Side-chain changes in a minibinder against 6-carboxy-5,6,7,8-tetrahydropterin synthase

The target is 6-carboxy-5,6,7,8-tetrahydropterin synthase from Clostridia, or possibly one domain of it. The site spans several strands, one side of a helix and neighboring loops, and it mixes charged, polar and nonpolar residues.

The target sequence is: MYRLTVKGSFSAAHRLPDHPSPCSRLHGHNWEVAVTVIGEELGPDGMLLDFAVLKQILREVLAKLDHQYLNELPPFGKEFPPTAENLARYIYHEVAARLASYSAVTLQEVRVGESPSAWVVYTP

The starting minibinder, 64 residues long, is: GIVFHEKEDYDFDIDFETEDDAREVMREFKEAFEEAGVDILDEDKNREQADVMRDFMRDFLARR

The two are predicted to dock like this:
């Protein structure tokens, strides 16, 4: 069993009114993201999946979020607030859809961090 | 106004008073990054450029 992890980041603004300050304020910061895929069968080149391929998929997903006000970006809103938890679920779904044609790998988890010291991990 | 909170981990943190400010600043920030050749989406490059990004953000907000 091999596990491949790639990292990316994006900048976005959000507000979580029900959170303690400062999260209840309208603010922007960098987000850190890590994506992990798993598989057992290496290709003829000795790779489970090219890191460049996985990095590009993540880049495409994060580009949709980058420099946005997340509260006004579908699917986020009142019923799906832009928390680290819901961002992790959103990113998981978007990356998994783009990995569907790569039958040798399975998306295992997505990690989303608001800071280097605070991370959420989503696994379905 | 706009409040910038410099962080020790060289990430930015910006407080906005209004949603119009948030949309405007995030757009201007993206444009400034693109002009400067900063690639925020690539974590490896982002880490290499952290000090540059912090200085860039400070100067960017000072000009507003």
């Amino acid at each position: 069993m091999y596990r491949l992890t790639v990292k990316g980041s994006f900048s976005a603004a959000h507000r979580l009114p029900d959170h303690p300050s400062p999260c209840s304020r309208l603010h922007g910061h960098n987000w850190e993201v890590a994506v992990t895929v798993i598989g057992e069968e290496l290709g003829p080149d000795g790779m489970l999946l090219d890191f460049a391929v996985l990095k590009q998929i993540l880049r495409e997903v994060l580009a949709k979020l980058d420099h946005q006000y997340l509260n006004e970006l579908p699917p986020f809103g009142k019923e799906f607030p832009p928390t680290a938890e819901n961002l992790a679920r959103y990113i998981y779904h978007e990356v998994a859809a783009r990995l569907a044609s790569y039958s040798a790998v399975t998306l295992q988890e997505v990690r989303v961090g608001e800071s280097p010291s605070a991370w959420v991990v989503y696994t379905p | 106004g706009i409040v910038f909170h410099e962080k020790e981990d060289y990430d930015f943190d910006i407080d906005f008073e209004t949603e119009d400010d948030a949309r405007e600043v995030m757009r201007e920030f993206k444009e400034a990054f693109e002009e400067a050749g900063v690639d925020i989406l690539d974590e490896d490059k982002n880490r290499e450029q952290a000090d540059v990004m912090r200085d860039f953000m400070r100067d960017f907000l000072a000009r507003r």

Every structure and every effect on binding described here is predicted by computation, and none is measured. Each mutant is made from the running best, initially the starting design, and compared with it. Edits always name binder residues.

What happens with R23Y, which swaps a positive charge for an aromatic ring in the binder's first helix? The starting design cannot be placed reliably on the target, so its arginine has no known partner. The mutant is expected to be a weaker binder. It cannot be placed either, leaving no contacts to explain why.

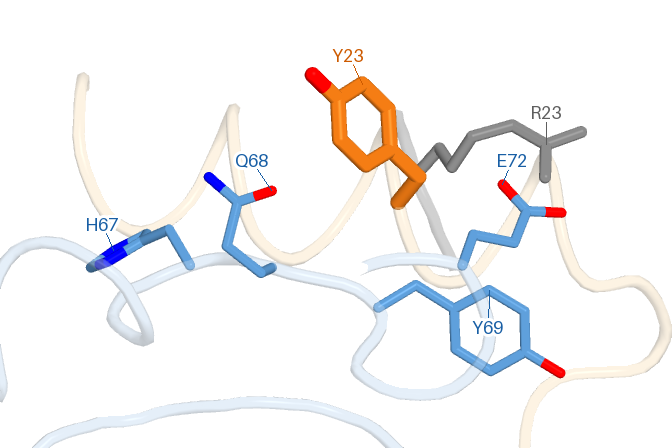
R23Y near target H67, Q68, Y69 and E72, with the old side chain gray, the new one orange and target residues blue. The close-ups each come from a single predicted structure, whose polar contacts are dashed; a bond that most other predictions lack is treated as absent in the text.

How about K30R, which keeps the charge of a lysine in the same helix, again with no known partner? Predicted binding stays about the same. The binder's position remains uncertain, and the starting design is still the running best.

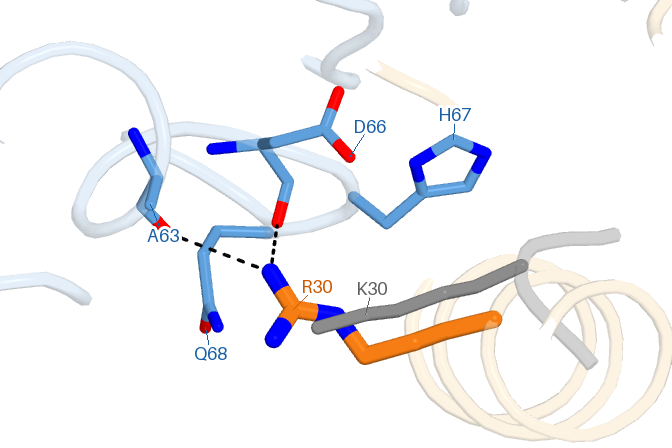
K30R beside target A63, D66, H67 and Q68.

What does I14N do, putting an amide in the second strand in place of an isoleucine whose contacts are unknown? A weaker binder is expected. Asparagine generally suits strands less well than isoleucine, which may matter, but there is no dependable complex to inspect.

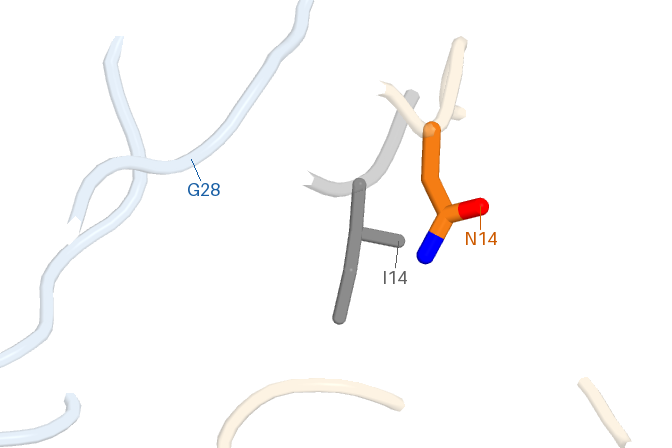
I14N with target G28.

What follows from D11N+F12W+F29S? The first two edits remove a charge and enlarge a ring in the second strand, while the third trades a ring for a small hydroxyl side chain in the first helix. None of the old residues has an assignable contact.

This mutant is expected to be a far stronger binder, and it becomes the running best. The binder now has a defined position. Its N11 rests against target N30 and P116, and its W12 lies on target S11, H29 and N30, with a backbone hydrogen bond to N30. Its S29 hydrogen-bonds to target H67. Strand and helix may each have found an anchor, though the credit cannot be divided among the edits.

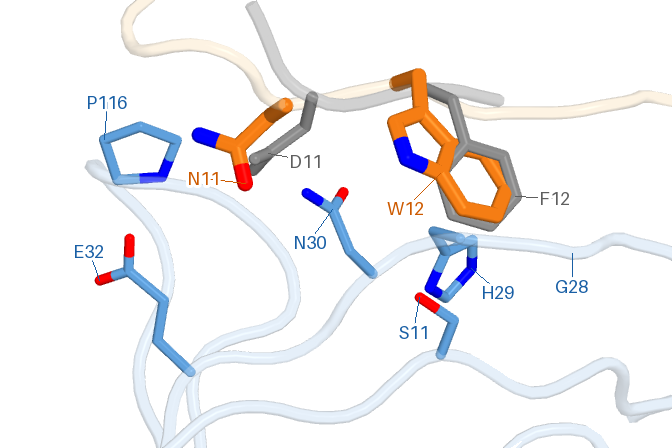
F12W and D11N with target S11, G28, H29, N30, E32 and P116.

Where does E19Y+R23Y+D39Q lead? In the first helix, binder E19 forms a salt bridge with target R15 and both touches and hydrogen-bonds to target Y69, although it sits near the like charge of target E72. Binder R23 pairs with that E72, and binder D39, in a loop, pairs with target R59.

The prediction is a far weaker binder with no reliable placement. Removing these salt bridges together is a plausible cause, but no single edit can be blamed.

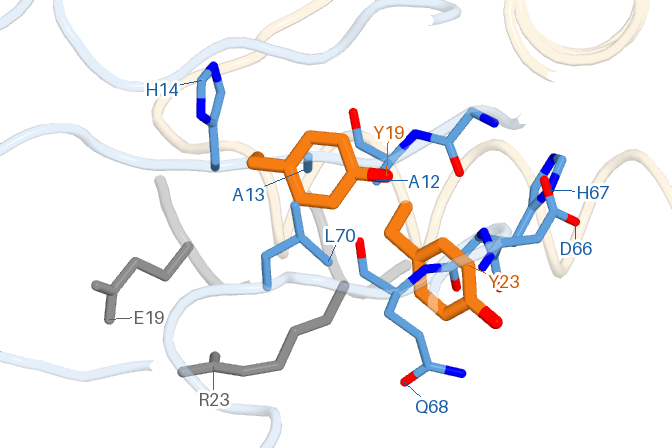
E19Y and R23Y, with the mutant laid onto the earlier design's pose, near target S11 to H14 and D66 to Q68.

What if E43R reverses a charge in the binder's loop? The glutamate lies against target K7 and G8 and makes a salt bridge with target K55. The mutant is expected to be a stronger binder and takes over as the running best. Arginine keeps the K7 and G8 contacts and pairs with target E32 instead, while binder I40 and L41 gain backbone hydrogen bonds to target S9. Changing partners seems to seat the loop better along the target's strand.

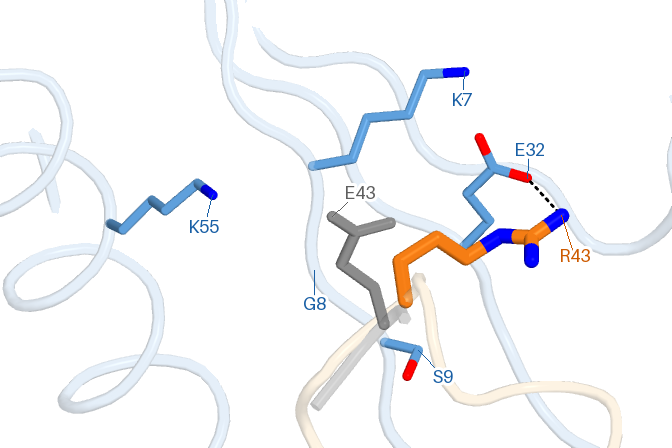
E43R among target K7, G8, S9, E32 and K55.

How does N46K fare, adding a positive charge in the second helix where asparagine has no lasting contact? Expected binding is essentially unchanged, and the edit is left behind. The lysine only grazes target N30 and E32, apparently forming no useful charge pair. Binder D9 loses contact with target P116, and binder I40 loses its bond to target S9.

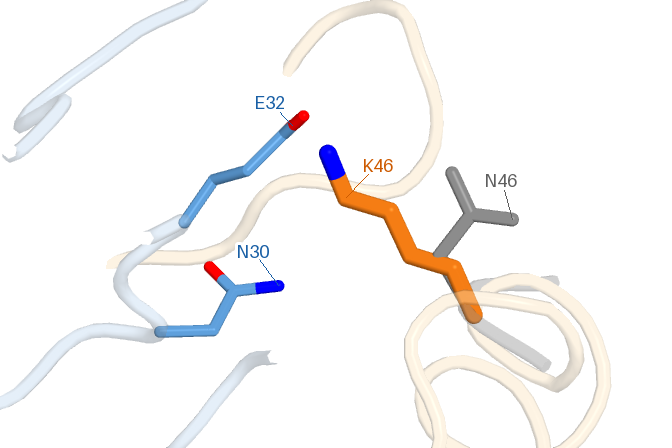
N46K near target N30 and E32.

What comes of W12F+K30R+L41F? Binder W12 covers target S11, H29 and N30, and binder K30 leans on target H67. In the loop, binder L41 bonds backbone to backbone with target S9 and nestles among target F10, R59, L62, A63 and D66.

A far weaker binder is expected. Binder F12 loses target S11, while R30 still meets target H67. Binder F41 gives up the backbone bond and lies against target G8, K55, L58 and R59. The ring may fit poorly where leucine sat, though the smaller side chain at position 12 could also contribute.

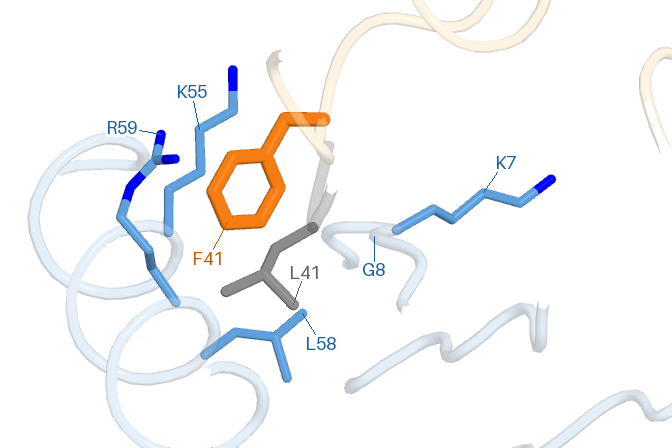
L41F, with the old binder laid onto the new pose, near target K7, G8, K55, L58 and R59.

Does E17D+D42N+Q49R make a difference? In the binder's loops, E17 has no steady partner and D42 brushes target S9 and R59. Binder Q49, in the second helix, just reaches target S9.

The mutant is expected to be a weaker binder. Its D17 and N42 make only glancing contacts, while R49 hydrogen-bonds to target S9 and N11 to target N30. However, binder Y10 and I40 lose their backbone bonds to those same target residues, and binder D9 leaves target P116. The losses may outweigh the gains.

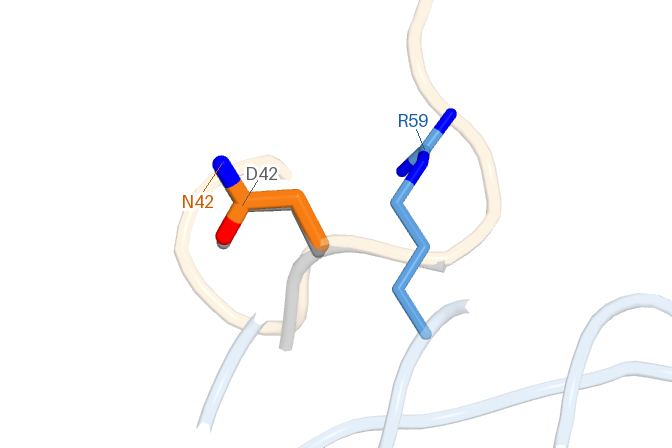
D42N with target R59.

And D13N+F16Q+E19K? Binder D13, in the second strand, touches target H29. In the following loop, binder F16 lies on target L26 and H27 and shares a backbone hydrogen bond with L26. Binder E19 bonds to target Y69, close to target E72.

This combination is expected to be a far weaker binder, and it has no dependable position. Lysine might seem a good neighbor for target E72, but any benefit is presumably overwhelmed by losing the aromatic ring, the glutamate's interactions or both.

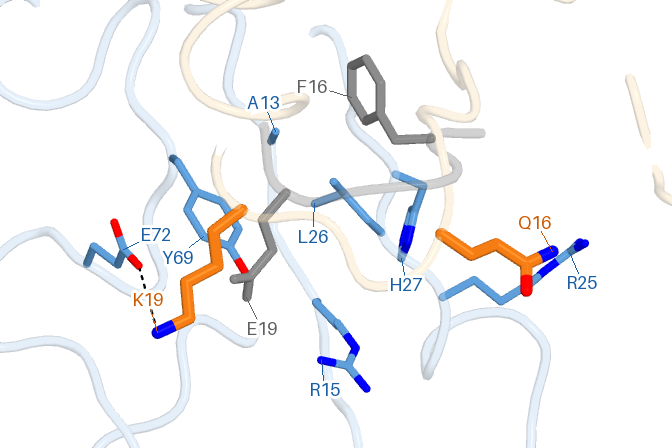
E19K and F16Q with target R15, L26, H27, Y69 and E72.

What does L41H alone do to the leucine's seat among target F10, R59, L62, A63 and D66? Predicted binding holds about level, so leucine stays. Histidine keeps the backbone bond to target S9 and adds a side-chain bond to that residue's backbone, but no longer touches target F10 or A63. Polar bonding may roughly repay the lost nonpolar contact.

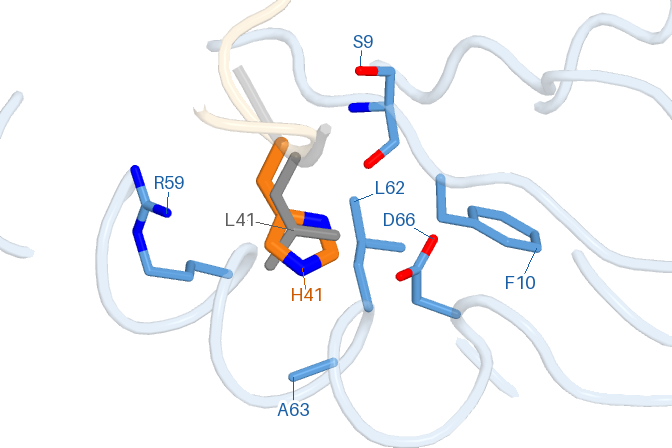
L41H among target S9, F10, R59, L62, A63 and D66.

What is the effect of M26S, which shortens a first-helix methionine lying across target A12, A13 and H67? The expected result is a far weaker binder. Serine reaches only the histidine. Since this edit stands alone, it suggests that covering the two alanines with a long nonpolar side chain matters greatly.

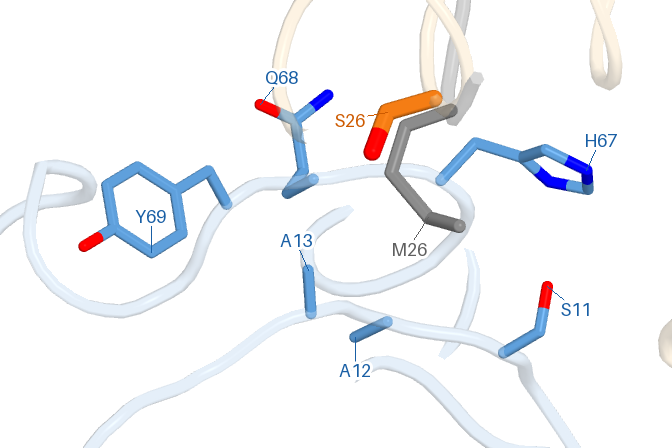
M26S facing target S11, A12, A13, H67, Q68 and Y69.

How does E8N+F16E+L41Y turn out? Binder E8, in the first strand, skims target P116, while F16 covers target L26 and H27 and L41 sits between target F10 and the target's helix. The mutant is expected to be a far weaker binder and cannot be placed with confidence. A charge at position 16 and a bulky ring at 41 are both plausible causes, and their effects cannot be separated.

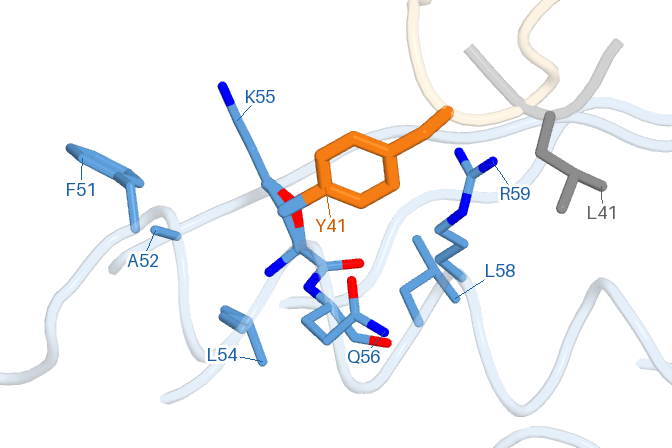
L41Y with target F51, A52, L54, K55, Q56, L58 and R59.

What about S29L, which replaces the serine hydrogen-bonded to target H67 with a larger, nonpolar residue? A far weaker binder is predicted. Leucine touches the histidine, but its side chain cannot hydrogen-bond, and a new salt bridge from binder D44 to target K55 does not compensate. The position appears to favor something small and polar, consistent with the earlier gain when phenylalanine was replaced there.

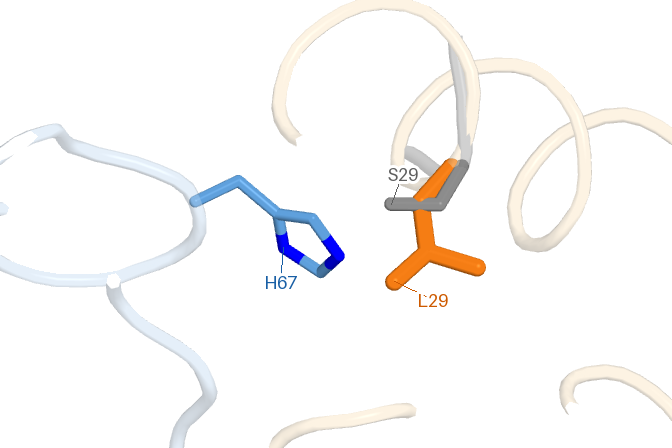
S29L beside target H67.

What changes with D13Y, where the strand's aspartate rests on target H29? The mutant is expected to bind about as well as the running best and is not kept. Tyrosine spans target H27 and H29, while binder I40 loses touch with target H67. The broader local contact apparently brings little net benefit.

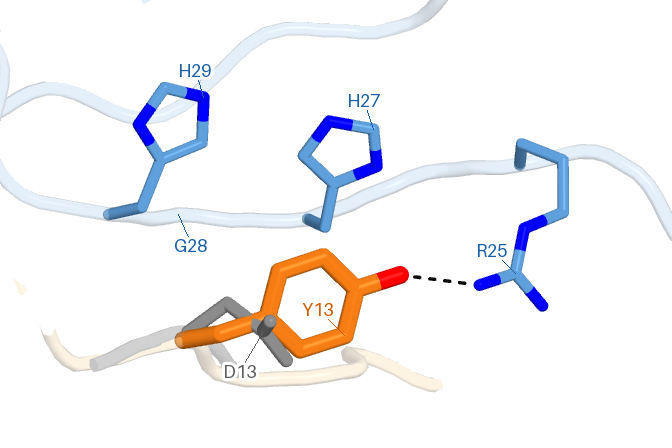
D13Y with target R25, H27, G28 and H29.

How does the loop respond to I40P? The isoleucine touches target H67 and has a backbone hydrogen bond to target S9. This mutant is expected to be a stronger binder and becomes the running best. Proline keeps that bond and settles against target D66. Elsewhere, binder D13 bonds to target H27 and R23 meets target Y69, while binder A22 leaves target L26. Proline's restricted backbone may hold the loop in a shape that suits the site.

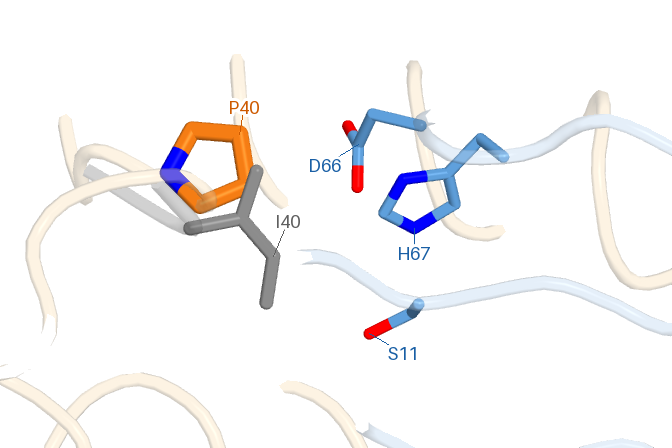
I40P near target S11, D66 and H67.

What does F16H do, placing a smaller, more polar ring where phenylalanine covers target L26 and H27? The mutant is expected to be a weaker binder. Histidine keeps both contacts and the backbone bond, and binder Q49 gains a bond to target S9, but binder D13 loses its bond to target H27 and R23 leaves target Y69. The target's leucine probably favors a more hydrophobic neighbor, which also fits the mutants carrying glutamine or glutamate here.

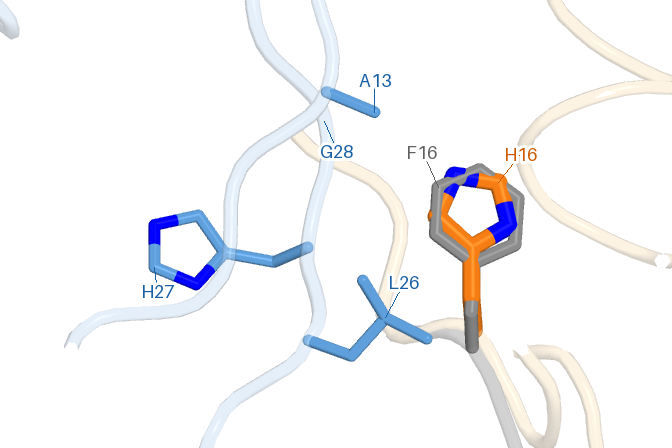
F16H with target A13, L26, H27 and G28.

The overall best design carries D11N+F12W+F29S+I40P+E43R. It has a confidently predicted interface and is expected to be a far stronger binder than the start.

Its sequence is: GIVFHEKEDYNWDIDFETEDDAREVMRESKEAFEEAGVDPLDRDKNREQADVMRDFMRDFLARR

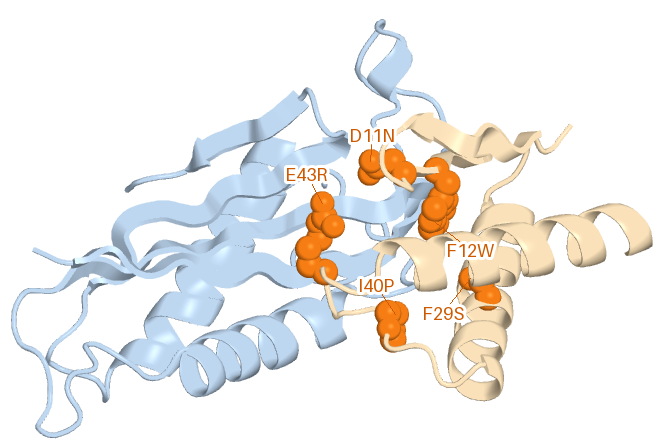
The whole final complex, with the target pale blue, the binder pale orange and side chains that differ from the start as orange spheres.

What, then, does this target want from a binder? The predictions favor a strand and adjoining loops that make backbone hydrogen bonds to target L26, G28 and N30, with a hydrophobic ring at binder position 16. Tryptophan at 12 covers target S11 and H29, although its contribution is never isolated. In the first helix, they favor a long nonpolar side chain at 26 over target A12 and A13, and a small hydrogen-bonding one at 29 beside target H67. In the following loop, they favor proline at 40, leucine or histidine at 41, and arginine at 43 to meet target E32.

The predictions argue against shortening binder position 26, putting nonpolar bulk at 29 or making 16 polar. Evidence from combined edits also cautions against phenylalanine or tyrosine at 41, and against stripping the charges from binder E19, R23 and D39, which pair with target R15, E72 and R59. Extra contact at binder positions 13 and 46 brings no predicted gain.